Changes to a minibinder against a HEPN domain-containing protein

The target was a HEPN domain-containing protein from Planctomycetota.

Target sequence: MNIRPEQHKLVKQWTEKAEEDFRTAGYLLVLKEDWPLNPVCFHSQQCVEKYIKALLVYCSIQFPKSHDVVELLNLVPENYRPDLSIYDLATINRFAVETRYPGEWEIVTRQEAEESTRIAGEVCQKIRQLLDKDVLDR

Starting binder sequence: SFRAHFTRLALKLVEIYRRIGRRVRREARRRGLKDRAEIRELAKEISEEERPAWEEFGREYEAAQQ

The two are predicted to dock like this:
């Protein structure tokens, strides 16, 4: 895809921020401290959201201020849409709005946190496969 | 640096959740609550009291990504 230099810079910025969220989620997941795992899921959801927004910028598609990763993915043209499980995106969507504010307080299990990071990693991999390597390697 | 700032923000989020958890356990014990549904409602109440801390975290998190 032929994109402008400004778009190229924005795509890199979105993916770099997403990778920081992914690294943070992974870091928090493997610490042996007795602390809640909700932040692992928060950062995993943020990683997914930002990667999809990077893809939308790459496609020159405007998007709303939304934390709903299923809604955001549906804005991607079908010929650029990564092969992602809708079930996985719905699962991580749970951590978009409700776990970001204190009203959703259920303790996240280690299994749920591990699943969230797995989903984020798959999203990272599949969206990077669709993006121009010159954008991401630079 | 962005990485150091981002790590600090992640730990702030962890502390918010830890504080809420400690408060819920303490208050549930004080009230003698043992029913899962009652404890869940208490957790919602205490979580709402922490809304200002959540909103502060949200503002800092968004600012750090500019």
């Amino acid at each position: 895809m032929n994109i402008r230099p400004e778009q190229h810079k924005l795509v890199k910025q979105w993916t770099e921020k997403a990778e920081e969220d992914f690294r943070t989620a992974g870091y928090l997941l493997v610490l042996k401290e007795d602390w809640p795992l909700n932040p692992v899921c928060f950062h995993s959801q943020q990683c997914v959201e930002k990667y999809i927004k990077a893809l939308l910028v790459y496609c020159s598609i405007q998007f709303p201020k939304s934390h709903d990763v299923v809604e955001l993915l549906n804005l991607v043209p079908e010929n650029y849409r990564p092969d992602l499980s809708i079930y996985d995106l719905a699962t991580i969507n749970r951590f978009a709005v409700e776990t970001r504010y204190p009203g959703e307080w259920e303790i996240v299990t280690r299994q749920e946190a591990e699943e969230s990071t797995r989903i984020a990693g798959e999203v990272c991999q599949k969206i990077r496969q669709l993006l121009d390597k010159d954008v991401l390697d630079r | 640096s962005f990485r150091a700032h981002f790590t600090r923000l992640a730990l702030k989020l962890v502390e918010i959740y830890r504080r809420i958890g400690r408060r819920v356990r303490r208050e549930a014990r004080r009230r003698g609550l043992k029913d899962r549904a009652e404890i869940r409602e208490l957790a919602k109440e205490i979580s709402e009291e922490e809304r200002p801390a959540w909103e502060e975290f949200g503002r800092e998190y968004e600012a750090a990504q500019q």

All structures and outcomes were computed, and none was confirmed by experiment.

In step 1, introducing L13F gave a decline in predicted binding, and the starting design was kept. L13, on the binder's first helix, had packed against target P39 and F42. The variant could not be placed on the target with confidence, so its contacts were unknown, but a rigid aromatic ring may have fitted this nonpolar patch less well than leucine.

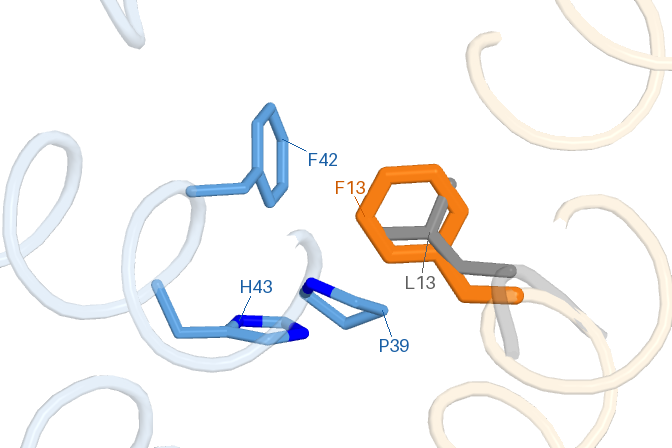
L13F is shown with target P39, F42 and H43, with the old side chain gray, the new one orange and target residues blue. These views use one predicted model apiece and draw its polar contacts as dashes; the text follows the consensus of the predictions, so the two can differ.

Following E50I in step 2, the binder was predicted to bind far more weakly, and the change was dropped. E50, on the second helix, had no consistent contact with the target, and the variant had no reliable pose. The contacts did not explain the loss.

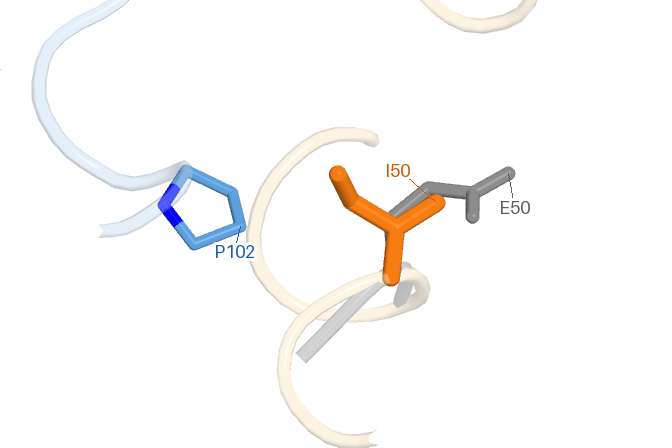
E50I is laid onto the earlier design's pose, with target P102.

The binder with R40Y, in step 3, roughly matched the starting design in predicted binding and was not retained. R40, on the second helix, had formed a salt bridge with target E106. The tyrosine instead packed against target W35 and I107 and hydrogen-bonded to N38 and the V108 backbone. The pose shifted: binder A10 gained target T24 and Y27, binder L13 traded target P39 and F42 for H43, and binder V14 lost target W35. Gains and losses appeared to cancel.

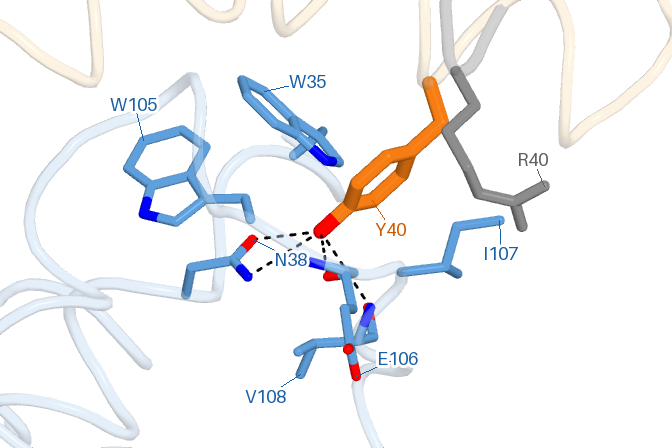
R40Y is shown with the old binder laid onto the new pose, near target W35, N38, E106, I107 and V108.

In step 4, E50V brought a large decline in predicted binding and was discarded. Like isoleucine, valine left the pose uncertain. Both remove a charge and branch close to the backbone, which suits helices less well than glutamate, so the cause may have lain within the binder.

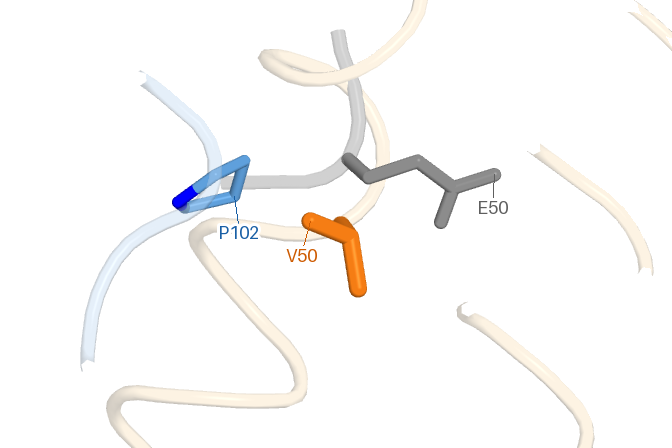
E50V is laid onto the earlier design's pose, with target P102.

Following G21Q in step 5, the binder was expected to bind more strongly, and it became the best design so far. G21, on the first helix, had only grazed target W105. Glutamine packed against target P36, and binder R3 gained packing against target E20. The added contact may have helped, as may replacing a flexible glycine within a helix.

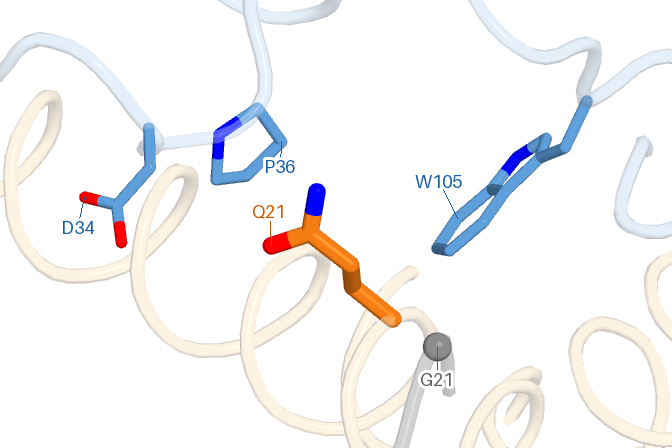
G21Q is shown with target D34, P36 and W105.

The binder with R18A, in step 6, was predicted to outbind the best design so far, and the change was carried forward. R18, on the first helix, had packed against target W35 and P36, whereas alanine reached only P36. Binder F2 also lost target K17, and binder R3 lost its packing against target E20. These losses did not explain the gain, though a small, helix-favoring residue may have suited this nonpolar loop better than a long, charged one.

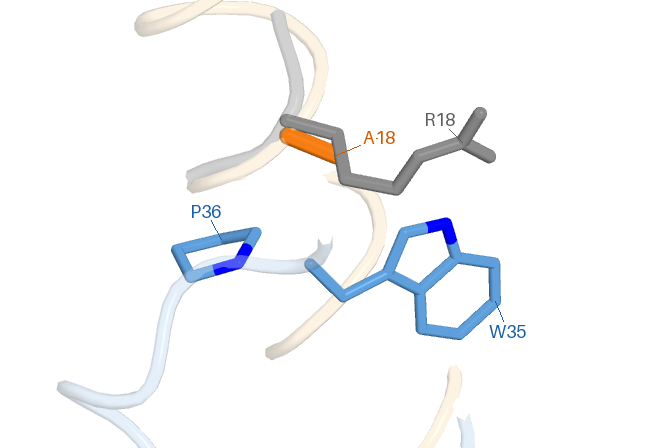
R18A is shown with target W35 and P36.

In step 7, introducing F6H lowered predicted binding, so phenylalanine stayed. F6, on the first helix, had packed against target E20 and D21, while histidine kept only E20. Binder R3 also lost its salt bridge to target E20 and its contact with the like-charged target R23. The smaller, more polar ring probably supported this end of the helix less well.

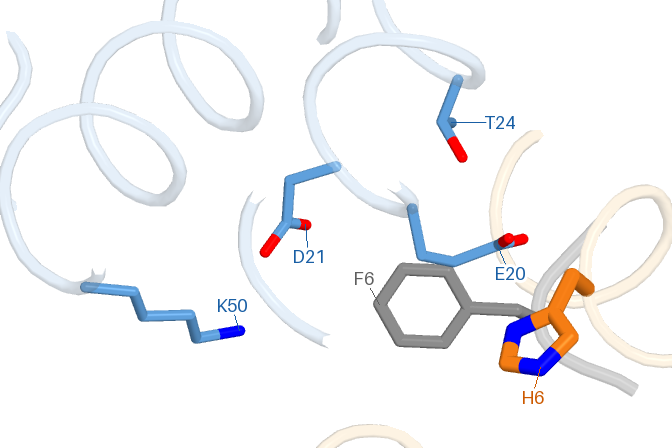
F6H is shown with target E20, D21, T24 and K50.

Following I20V in step 8, modelled binding was about as strong as before, and the change was not adopted. Both side chains packed against target W105 from the first helix, and binder Q21 regained packing against target P36. Isoleucine's extra carbon seemed dispensable.

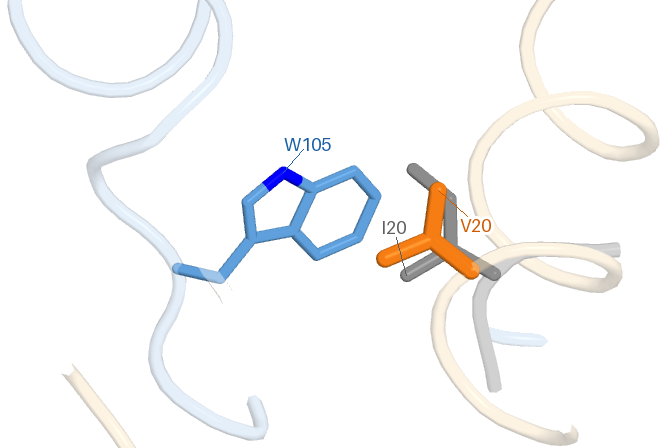
I20V is shown with target W105.

The binder with V14L, in step 9, fell far below the best design so far in predicted binding and was set aside. V14, on the first helix, had packed against target L28, W35 and P39. Leucine kept W35 and P39 but exchanged L28 for P36. Elsewhere, binder F6 gained target T24, binder Q21 gained target P36 and binder Q65 lost packing against target K17. The size of the decline suggested a hydrophobic site that fitted compact valine closely.

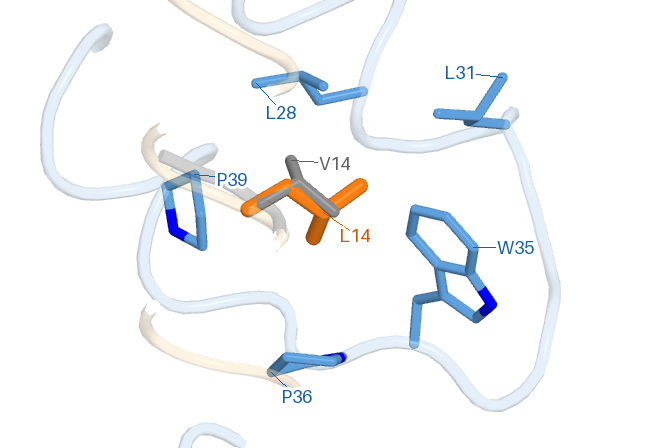
V14L is shown with target L28, L31, W35, P36 and P39.

In step 10, Q21E produced essentially no shift in predicted binding, and glutamine was retained. Q21 had only brushed target D34 and P36 in the best design so far, while glutamate packed against target W105. This tolerance suggested that the earlier gain at this position did not depend on glutamine's amide.

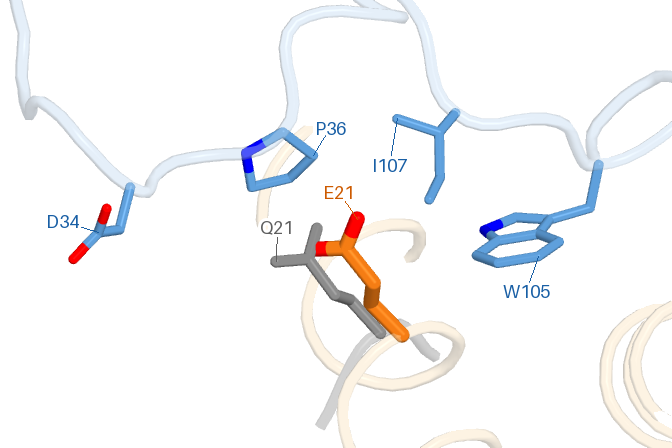
Q21E is shown with target D34, P36, W105 and I107.

Following Q65D in step 11, the binder was predicted to bind more weakly, and the change was dropped. Q65, at the end of the second helix, had packed against target K17 and hydrogen-bonded to target K50. Aspartate made a salt bridge to K50 and a backbone hydrogen bond to K17 but lost the packing. An exposed charge pair may not have compensated for the shorter side chain.

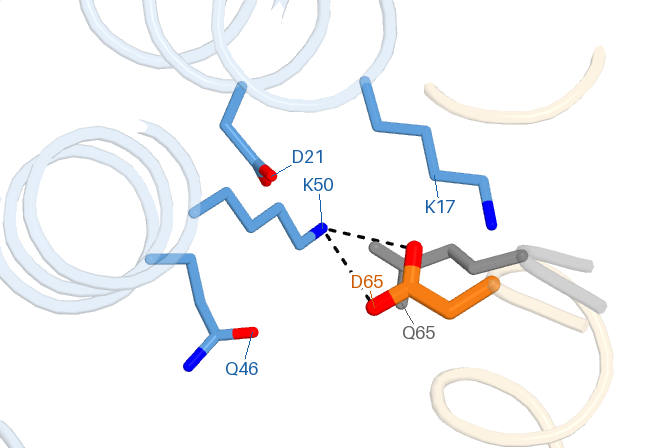
Q65D is shown with target K17, D21, Q46 and K50.

The binder with S47F, in step 12, underperformed the best design so far in predicted binding and was not kept. S47, on the second helix, had rested against target P102, whereas phenylalanine packed against target W105 instead. The bulky ring may have disturbed a close approach to this target loop.

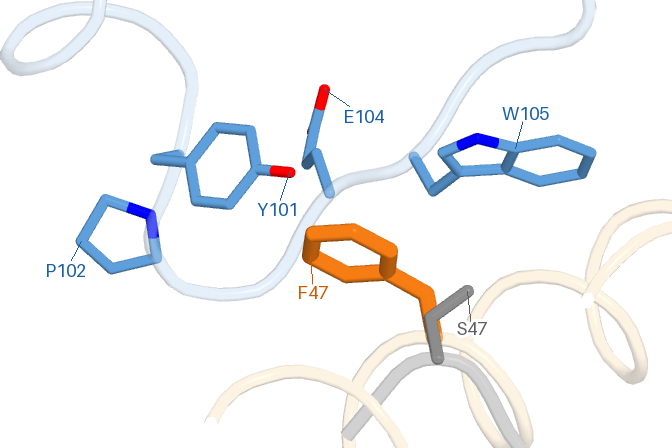
S47F is shown with target Y101, P102, E104 and W105.

In step 13, introducing A43I left predicted binding about the same, so alanine stayed. On the second helix, isoleucine turned a marginal contact with target W105 into packing. Binder K44 gained target G103, but binder W54 lost target Y101, which may have offset the additions.

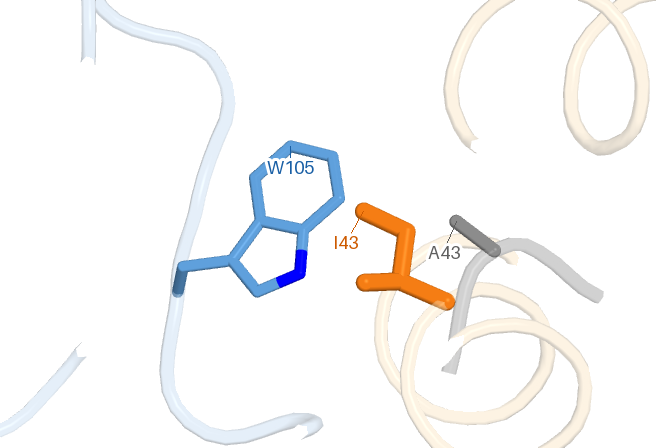
A43I is shown with target W105.

Following G58W in step 14, the binder was expected to bind more strongly, and it became the best design so far. G58, on the second helix, had scarcely reached target R100. Tryptophan packed against target F42 and H67, probably filling space that glycine had left open beside these rings. Removing a helical glycine may also have contributed.

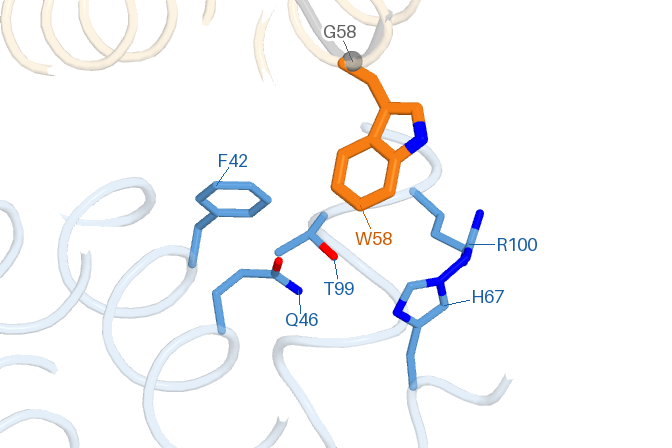
G58W is shown with target F42, Q46, H67, T99 and R100.

In step 15, the binder with F6H, now alongside W58, fell far short of the best design so far in predicted binding, and the change was dropped. Histidine again kept target E20 and lost D21, this time hydrogen-bonding to target T24. Binder R3 lost packing against target R23, and binder R51 lost target Y101. The hydrogen bond apparently could not replace phenylalanine's packing.

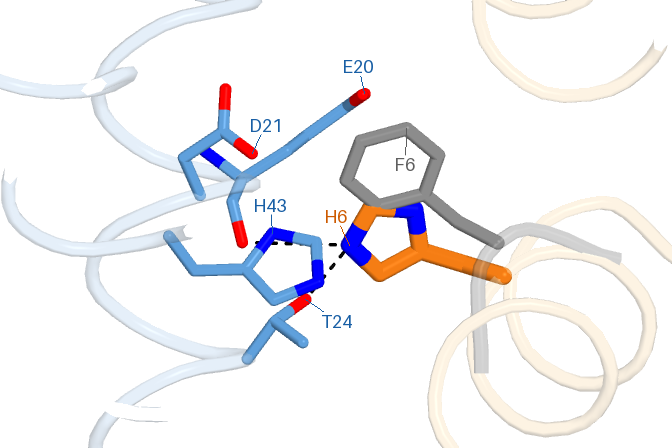
F6H is shown with target E20, D21, T24 and H43.

In step 16, A10S gave no real shift in predicted binding and was not adopted. A10, on the first helix, had packed against target L28, while serine packed against and hydrogen-bonded to target H43. The polar contact seemed an even trade for the nonpolar one.

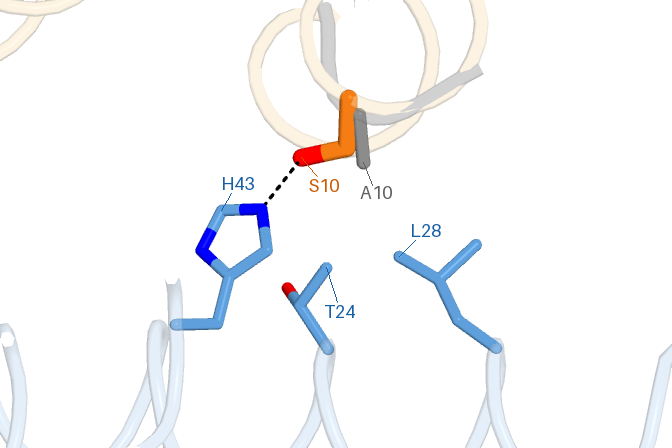
A10S is shown with target T24, L28 and H43.

Following F2L in step 17, the binder was predicted to bind more strongly, and the change was kept. F2, at the start of the first helix, had packed against target E20, while leucine reached both K17 and E20. Its more flexible side chain may have lain better along the carbon stems of these charged residues.

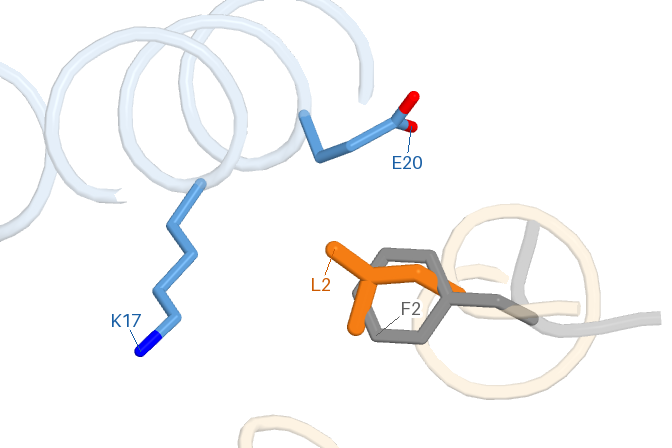
F2L is shown with target K17 and E20.

The best design overall carried F2L+R18A+G21Q+G58W. It had a confidently modelled interface and was predicted to bind far better than the starting design.

Final binder sequence: SLRAHFTRLALKLVEIYARIQRRVRREARRRGLKDRAEIRELAKEISEEERPAWEEFWREYEAAQQ

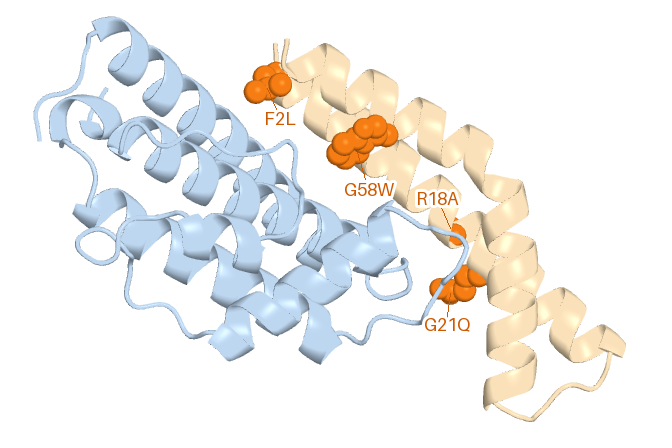
The final complex is shown with the target pale blue, the binder pale orange and the side chains that differ from the start as orange spheres.

Overall, the predictions favored closely fitted nonpolar side chains on the binder's first helix: L2 and F6 around target K17, E20 and D21, L13 on target P39 and F42, V14 among target L28, W35, P36 and P39, and a small A18 beside target P36. On the second helix, they favored a large aromatic, W58, against target F42 and H67, a small S47 near the target's P102 loop, and Q65 beside target K17 and K50. Binder Y17, W54, F57 and Y61 added aromatic packing, with Y61 also hydrogen-bonding to target D21, Q46 and K50, although none was varied.

Binder positions 10, 20, 40 and 43 tolerated the changes tried, and position 21 did better with glutamine or glutamate than with glycine. The predictions disfavored added bulk at 13, 14 and 47, histidine at 6, aspartate at 65, and isoleucine or valine in place of E50. No variant that gained a hydrogen bond or salt bridge at the changed position improved predicted binding.